The starting design was a 79-residue, four-helix minibinder set against a bacterial sulfotransferase domain-containing protein.

Target: MVEVYFHVGLGKTGSKYLQFVFFPALKGVNYIHMTKYKKSKEIIKKAGEGKFLVSREFDRQFEREVKWFSSDFPDAGAIMVLRRHDEWILSQYKRFIKNGHRFSFDEFFNLNNTGFFRIEHMLFYKKIKFLERHFTKKPLVLLYDELRSNPKSFLDKIAAYTGTTYDKSRIKFSKKHTSYSEKQLKFIYVLSKHIDLVPGDSKIKKYLFVYPIRYPVLYLSKYVPDRFVPEVNFMPDRKKLEKIREFFKEDWEKCVDYVEHSNEVLFPH

Starting binder: MNLDAFEFFQALIEYVRSGDEDIRREALRLIKNFARSFDDMDEFFDLLDDFEDFFYEIGADDDYQYEFFRVFEDYDDFF

The predicted pose of the binder on its target:
Amino acid sequence: MVEVYFHVGLGKTGSKYLQFVFFPALKGVNYIHMTKYKKSKEIIKKAGEGKFLVSREFDRQFEREVKWFSSDFPDAGAIMVLRRHDEWILSQYKRFIKNGHRFSFDEFFNLNNTGFFRIEHMLFYKKIKFLERHFTKKPLVLLYDELRSNPKSFLDKIAAYTGTTYDKSRIKFSKKHTSYSEKQLKFIYVLSKHIDLVPGDSKIKKYLFVYPIRYPVLYLSKYVPDRFVPEVNFMPDRKKLEKIREFFKEDWEKCVDYVEHSNEVLFPH
Amino acid sequence: MNLDAFEFFQALIEYVRSGDEDIRREALRLIKNFARSFDDMDEFFDLLDDFEDFFYEIGADDDYQYEFFRVFEDYDDFF
């Protein structure tokens, strides 16, 4: 008899910390790394018994992949981490800037729903309900803010949900919870206006022009004194982020209420 | 200024382009040594995100990515 747990992301919610630091340190479970996700069902079926943890990050493919996994493991315990909408979409935008894309923030995402990322991709409560419909176990839903503010409580909930343990004295914690400095992003942003830093399909373009420029700029820019950093603003203004947060307020409140009620159900006194 | 970032990139490119296992092994050693230079966990995760984005951009399959990423699964070797 197999017992399966399925971490579904989302992206930009601390998944690398979970995948490379926390999940490998869990005792009492066979952790299947994210790069083995496509073979995970085969691995579990061949074993025929034991406890497994599968991890993969989803965004636009969420429903397809949940259907695919739940078709064979409808009794799996799903684990999903959420980040507030304005913070999440900004983190996604920074990733695109880092990779040389020339999007303005409005071209990337806007409330008229004409951007690269769409409003429907950010209806997080709908994703929670989707997990409930496809798995018989109540999902564990967590907030990225808890990973930042009270990481031991966050990790303990995962361990309790999965029936696993870990050595708290040996587990390391991120202090900053940051990604790509503003300095790094400013240099890539300015350069992308003059040089195409998106690799495309051409091997010559990728290996002789894009990567030999983009990656050294990204990792050497941290040594540039602050006074030589380009004075450029790639960031959306604060009012735009506030409007996004307000637009999704009801969705977020439903998610928070779900998390609070599920804590009482999953971890009774 | 430390120019090891250029050596790291040449190693990353060589890892994906070389058919010679000795060259790939040496490239992977240099990449791992560069990753060990980070003393900040968040910078290390940025590096892993960059590797993931790199492999996506070059069309690497999951098995190829696993061979690369399993080097970083022993976090005691880093930061």
């Amino acid at each position: 008899m197999v017992e399966v747990y399925f971490h579904v992301g989302l992206g930009k919610t601390g998944s690398k910390y979970l995948q490379f630091v926390f999940f490998p340190a869990l005792k009492g479970v066979n952790y299947i790394h994210m790069t083995k996700y496509k073979k995970s069902k085969e691995i579990i079926k061949k074993a025929g018994e034991g406890k497994f943890l599968v991890s993969r990050e989803f965004d636009r493919q969420f429903e397809r992949e949940v259907k695919w996994f739940s078709s064979d493991f409808p009794d799996a315990g799903a684990i999903m981490v959420l980040r507030r909408h304005d913070e999440w979409i900004l983190s996604q935008y920074k990733r695109f800037i880092k990779n040389g894309h020339r999007f303005s923030f409005d071209e990337f995402f806007n409330l008229n729903n004409t951007g690269f990322f769409r409003i429907e991709h950010m209806l997080f409560y709908k994703k929670i309900k989707f997990l409930e419909r496809h798995f018989t176990k109540k999902p564990l839903v967590l907030l990225y803010d808890e990973l930042r503010s009270n990481p031991k409580s966050f990790l303990d909930k995962i361990a309790a949900y999965t029936g696993t343990t870990y050595d708290k004295s040996r587990i390391k914690f991120s202090k900053k919870h940051t990604s790509y400095s503003e300095k790094q992003l400013k240099f890539i942003y300015v350069l992308s206006k003059h040089i195409d830093l998106v690799p495309g399909d051409s091997k010559i373009k990728k290996y002789l022009f894009v990567y030999p420029i983009r990656y050294p700029v990204l990792y050497l820019s941290k040594y540039v004194p602050d006074r030589f950093v380009p004075e450029v603003n790639f960031m959306p203004d604060r009012k735009k982020l506030e409007k996004i947060r307000e637009f999704f307020k009801e969705d977020w409140e439903k998610c928070v209420d779900y998390v609070e009620h599920s804590n009482e159900v999953l971890f009774p006194h | 200024m430390n120019l090891d970032a250029f050596e790291f990139f040449q190693a990353l490119i060589e890892y994906v382009r070389s058919g010679d296992e000795d060259i790939r092994r040496e490239a992977l050693r240099l990449i791992k040594n560069f990753a060990r230079s980070f003393d900040d966990m968040d910078e290390f995760f940025d590096l892993l995100d960059d590797f993931e984005d790199f492999f996506y951009e070059i069309g690497a399959d999951d098995d190829y990515q696993y061979e690369f990423f399993r080097v970083f699964e022993d976090y005691d070797d880093f930061f």

Every structure and effect on binding here is a computed best guess, not a measurement.

The binder's helix 3 ran through the middle of the site, pairing Asp49, Asp50, Glu52 and Asp53 with the target's basic cluster of Lys12, Lys16, Arg95 and Lys98. Helix 1 lay on a tyrosine-rich target stretch from Tyr207 to Leu220. Helix 4 and the tail covered target Phe20, Val21 and the segment from His33 to Lys39.

The first candidate combined A5S, F9M and F69G, and honestly, it looked like a big step backward in the prediction, with no reliable placement on the target. Binder Ala5 and Phe9 had touched target Leu220 and Tyr215, while Phe69 had covered target Phe20 and Thr35. Glycine removes that ring and tends to loosen helices, so F69G is a plausible culprit, though it was never tried alone.

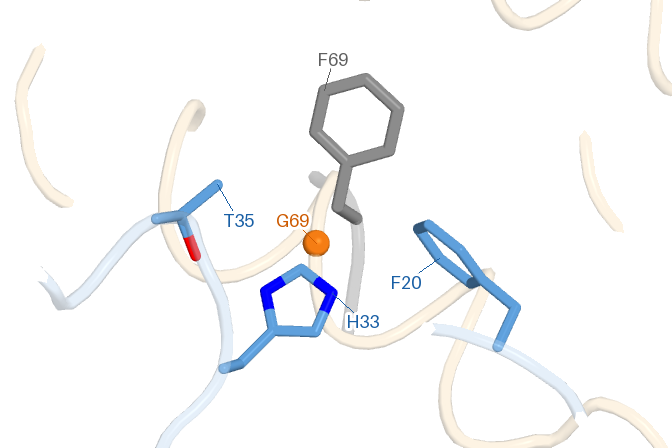
F69G laid onto the earlier pose near target Phe20, His33 and Thr35, with the old side chain gray, the new one orange and target residues blue. Dashes in these pictures mark polar contacts in a single prediction; the discussion ignores those that don't recur across predictions.

The E73M variant was predicted to engage the target more strongly than the starting design, and became the running best. In helix 4, Glu73 had rested on target His33 alone, whereas methionine also reached Phe20. A flexible, nonpolar side chain probably suits that aromatic surface better than a carboxylate. Binder Ile13 also picked up target Tyr211.

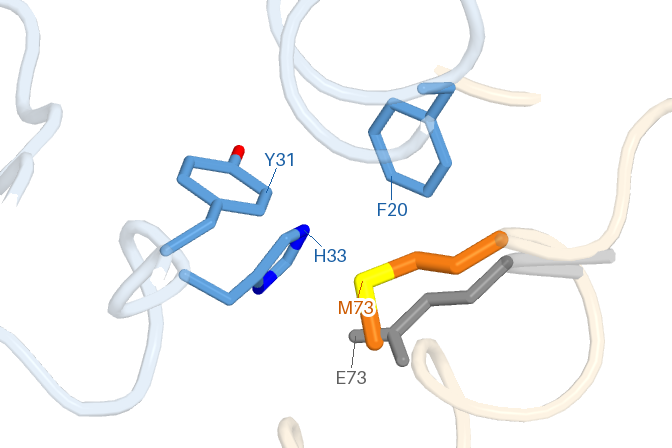
E73M beside target Phe20, Tyr31 and His33.

With R70K, the binder was predicted to perform like the running best, and the replacement was not kept. Neither side chain at this helix 4 position held a steady target contact, and the charge was unchanged.

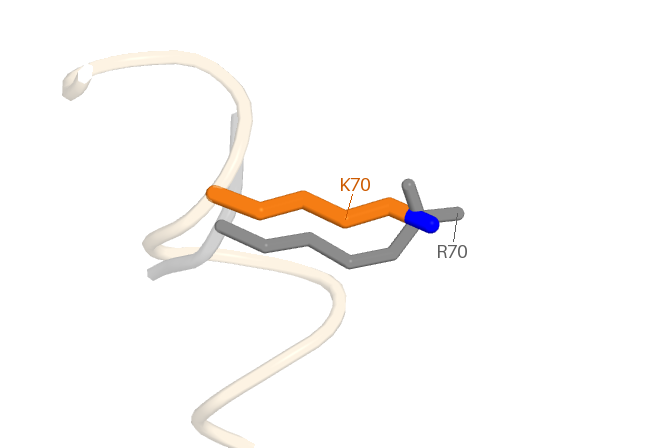
R70K, with no target residue close enough to draw.

The D46P mutant looked like a major setback in the model. Asp46, in binder helix 3, had hydrogen-bonded to target Ser179 and Tyr180, partly through its own backbone. Proline merely leaned on Tyr180, and nearby binder Asp40 and Asp42 lost polar links to target Lys176 and Thr178. Having neither a carboxylate nor a backbone NH, proline likely disrupted both this network and the helix.

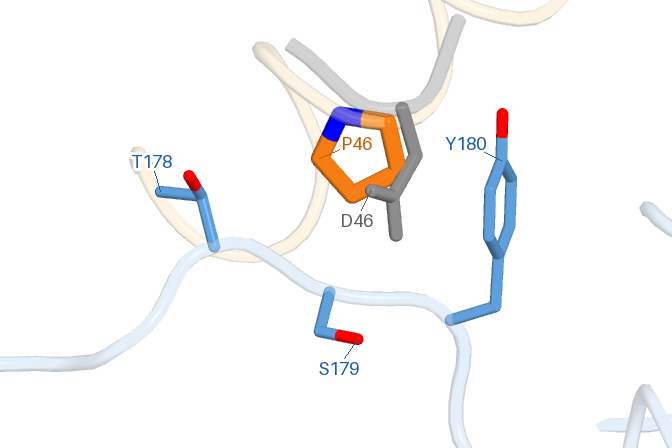
D46P beside target Thr178, Ser179 and Tyr180.

The Y75F variant bound more strongly than the running best in the prediction and was carried forward. This tail residue kept its packing against target Val21 and Lys172 but gave up a hydrogen bond to the Arg170 backbone. Perhaps the hydroxyl cost more to pull out of water than that bond repaid; the contacts alone do not explain the gain.

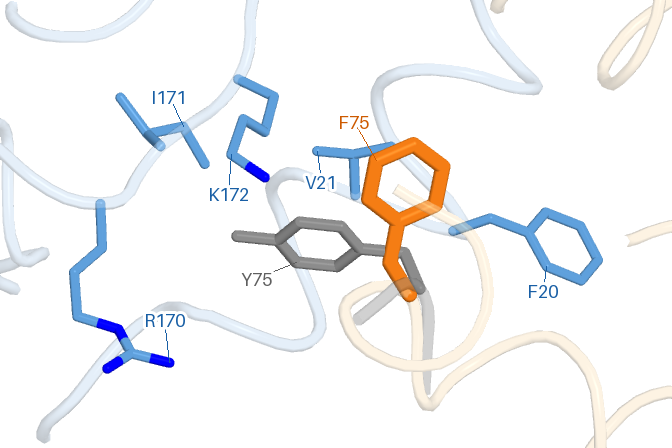
Y75F among target Val21, Arg170 and Lys172.

Assessed together, A5P, R17Q and Y66E were predicted to match the running best, and were set aside. Binder Pro5 added target Tyr219 to its Leu220 contact, and Gln17 stayed on target Tyr207. Binder position 66 kept target Lys36 but lost His33. Elsewhere, binder Met73 gained packing while Ile13 and Asp62 lost some, so the changes may have cancelled.

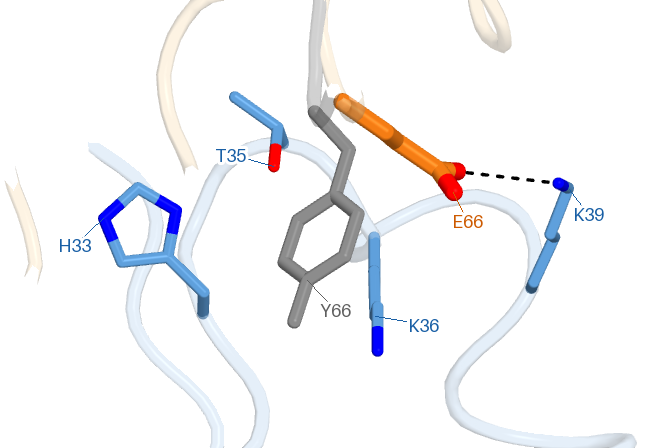
Y66E near target His33, Thr35, Lys36 and Lys39.

Frankly, the Y66R mutant looked far worse in the model, which could no longer place it with confidence. Binder Tyr66 had lain against target His33 and Lys36. With target Lys38 and Lys39 in the same segment, charge repulsion is a reasonable explanation, possibly compounded by losing the ring.

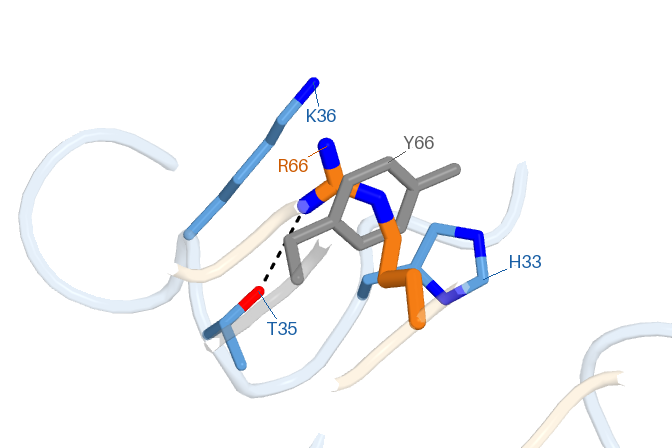
Y66R near target His33, Thr35 and Lys36.

The F38L variant was expected to engage the target about as strongly as the running best, and was not adopted. Binder Phe38, in the loop before helix 3, had touched target Tyr219, while leucine made no lasting contact. That touch seemed dispensable, perhaps because binder Phe34, Leu47 and Asp50 also met this tyrosine.

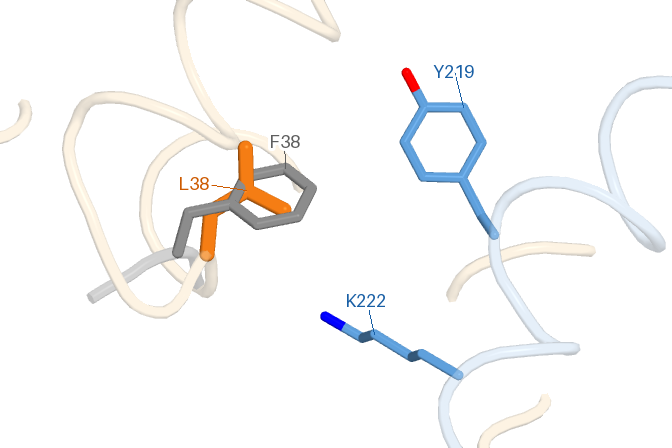
F38L near target Tyr219 and Lys222.

With F54M, computed performance was level with the running best, so Phe54 stayed. Methionine in helix 3 packed against the same target rings, Tyr211 and Tyr215, while binder Phe9 shifted from target Tyr211 and Pro212 toward Tyr219 and Leu220. Hydrophobic bulk apparently mattered more here than aromaticity.

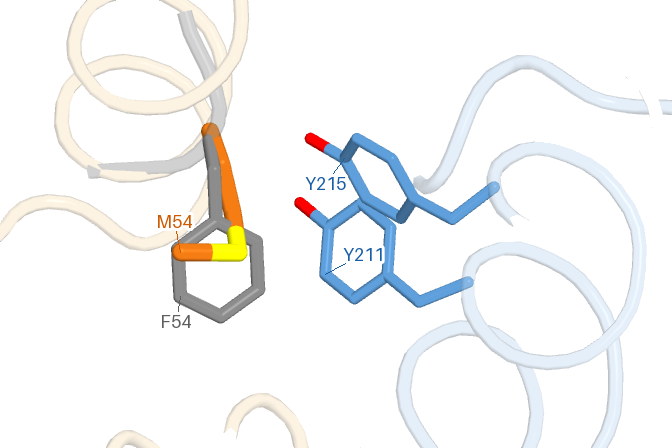
F54M against target Tyr211 and Tyr215.

The candidate carrying F6V, L47V and F79E looked like a long step backward, with no convincing predicted complex. Binder Phe6 had packed against target Pro216 and Leu220, Leu47 had met target Tyr219, and the Phe79 backbone had bonded to target Lys172. Valine is shorter and a poorer helix former, so the pair may have weakened the hydrophobic face, but the three effects cannot be separated.

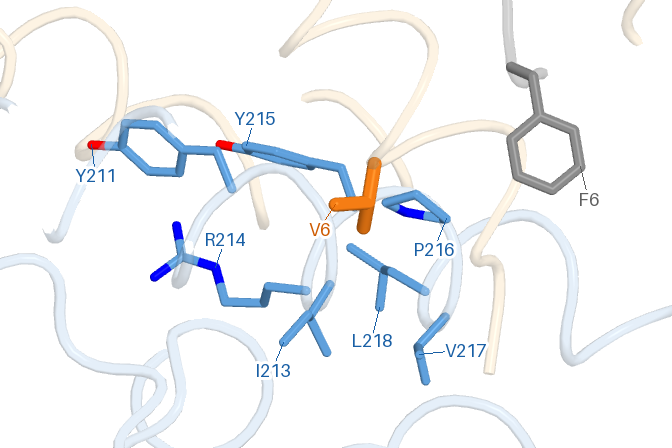
F6V laid onto the earlier pose, near target Tyr215 and Pro216.

The variant with R17Q, R25Q and S37T held the target as well as the running best in the model, and was not retained. Binder Gln17 still lay on target Tyr207, and the two helix 2 positions had no stable target contact before or after.

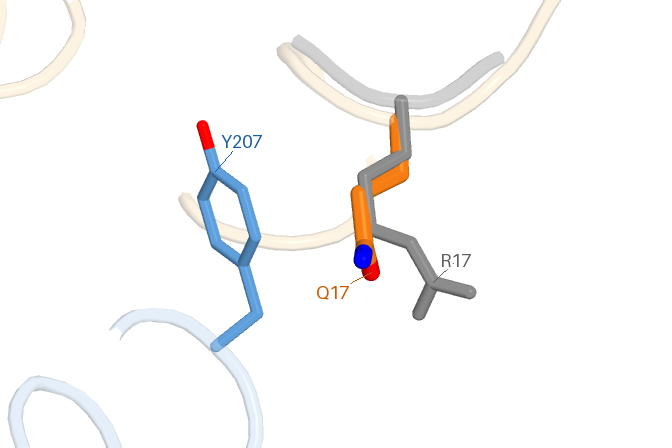
R17Q beside target Tyr207.

With F9A, I58T and Y66E, the binder was predicted to outperform the running best, and all three were kept. Binder Phe9 had spanned target Tyr211, Pro212, Tyr215 and Pro216. Alanine touched only Pro216, but binder Ala5, Phe8 and Ile13 gained packing on that stretch, as though a smaller side chain let helix 1 settle in. Thr58, in helix 3, preserved the contacts with target Tyr207 and Tyr211.

Binder Glu66 now packed against target Thr35 and Lys36 and formed a salt bridge with Lys39, while binder Asp50 and Asp62 lost some packing. An acid makes sense beside those lysines, but Y66E had already appeared in a neutral combination, so no single replacement can take the credit.

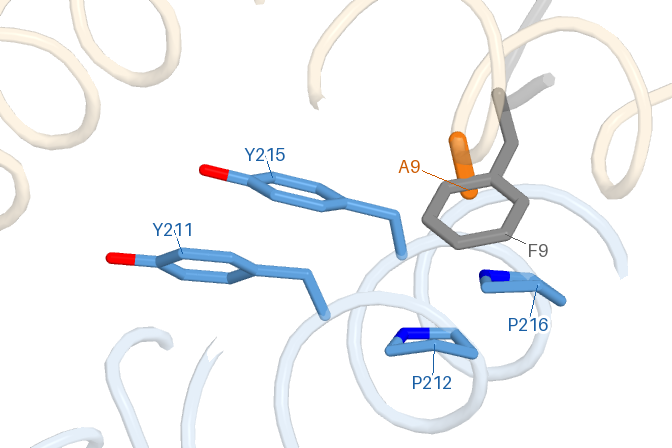
F9A facing target Tyr211, Pro212, Tyr215 and Pro216.

The F72L mutant looked like a step backward in the prediction. Phe72 in helix 4 had rested on target Phe20, which leucine hardly reached, suggesting that the larger ring was needed to span the gap. Farther off, binder Ala5 and Phe8 lost their new contacts, and Asp42 lost a hydrogen bond to the target's Lys176 backbone.

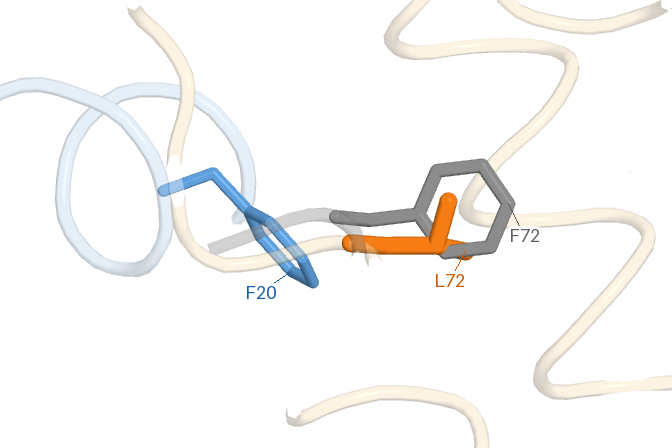
F72L beside target Phe20.

On its own, R17Q was predicted to engage the target as strongly as the running best, and Arg17 stayed. Either side chain packed against target Tyr207, so this helix 1 contact did not seem to need a positive charge.

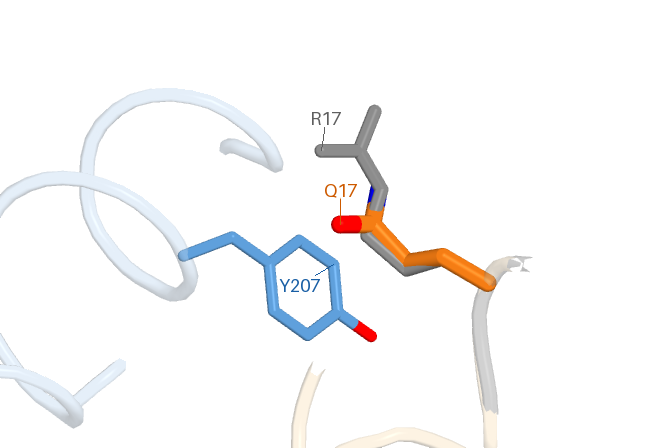
R17Q with target Tyr207.

The combination of A5P, R17Q and N33E performed like the running best in the model and was passed over. Binder Pro5 added target Tyr219, while binder Asp50 lost its packing on that ring. Gln17 kept target Tyr207, and binder position 33 made no steady contact either way. Proline was probably tolerated because it sat near the start of helix 1, where a backbone NH is less needed.

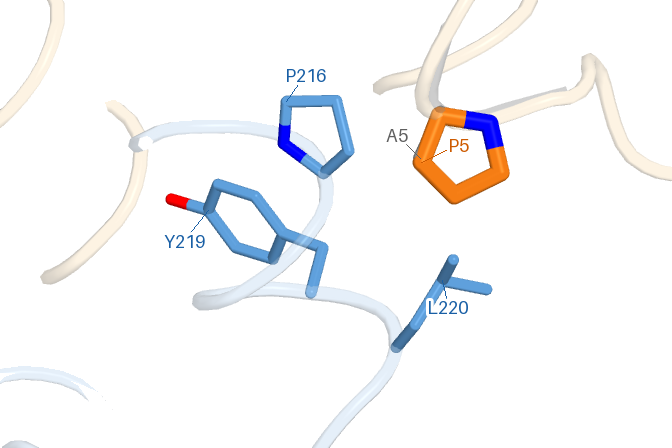
A5P near target Pro216, Tyr219 and Leu220.

The A5P, E21P and L47F mutant honestly looked like a loss in predicted binding. Binder Pro5 again reached target Tyr219, Phe47 stayed on that same ring, and position 21 had no steady partner. Although binder Glu66 gained a salt bridge to target Lys36, Asp46 and Asp50 both lost hydrogen bonding to target Tyr180. The bulkier Phe47 may have nudged helix 3, though an effect of Pro21 on helix 2 cannot be excluded.

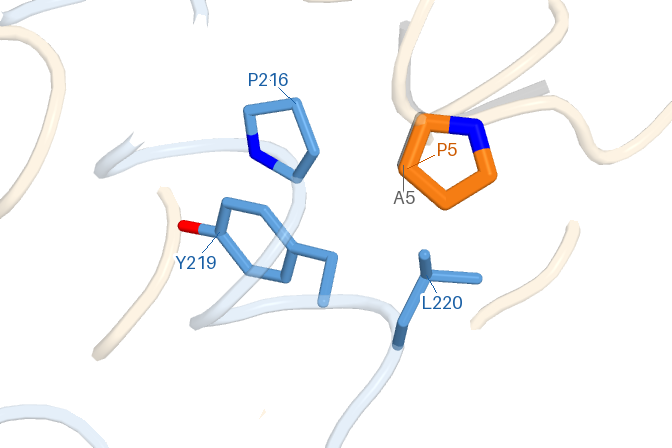
A5P alongside target Pro216, Tyr219 and Leu220.

The variant with A9F, E66H and F69Q was predicted to engage the target far less strongly than the running best, and its position became uncertain. It restored bulk opposite target Pro216, removed the acid paired with target Lys39, and put a polar amide where binder Phe69 had covered target Phe20, Met34 and Thr35. Both candidates lacking Phe69 fared badly, which suggests that the ring matters, although both carried other replacements.

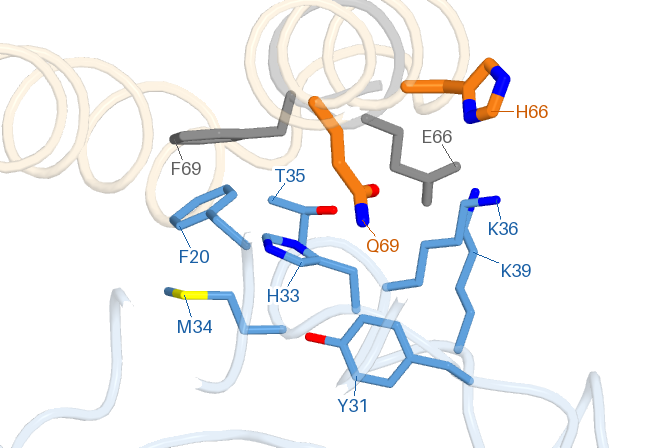
F69Q and E66H near target Phe20, Met34, Thr35, Lys36 and Lys39.

The overall best carried F9A, I58T, Y66E, E73M and Y75F. It was predicted to be far better than the start, with a confidently modelled interface.

Final binder: MNLDAFEFAQALIEYVRSGDEDIRREALRLIKNFARSFDDMDEFFDLLDDFEDFFYETGADDDYQEEFFRVFMDFDDFF

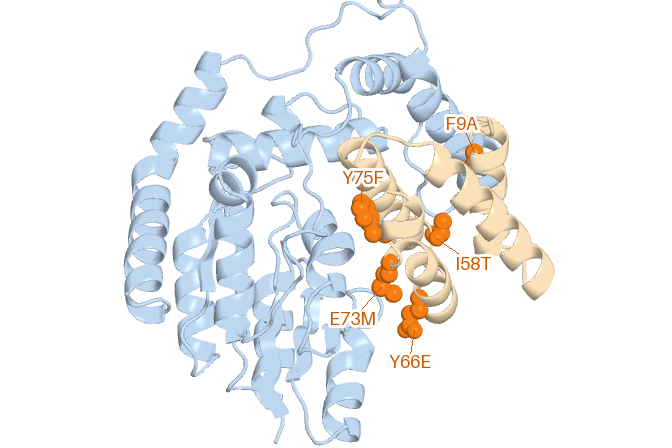
The final complex, with the target pale blue, the binder pale orange and side chains changed from the start as orange spheres.

Against this target, the predictions favor an acidic central helix flanked by hydrophobic packing. Binder Asp49, Asp50, Glu52 and Asp53 meet the basic cluster, though they were never varied, while Asp42 and Asp46 hydrogen-bond to the target loop from Ser174 to Tyr180. Around target Phe20 and Val21, the favored binder residues are phenylalanine at 69, 72 and 75 and methionine at 73. Along the target's tyrosine-rich stretch, the best design has sizeable nonpolar side chains at binder 6, 47 and 54, and it benefited from Ala9, Thr58 and Glu66 as a set.

The predictions argue against proline at binder 46, arginine at 66 and leucine at 72. Less certainly, they also disfavor losing the ring at 6 or 69 and resizing Leu47. Modest changes at binder 17, 38, 54 and 70 made little predicted difference.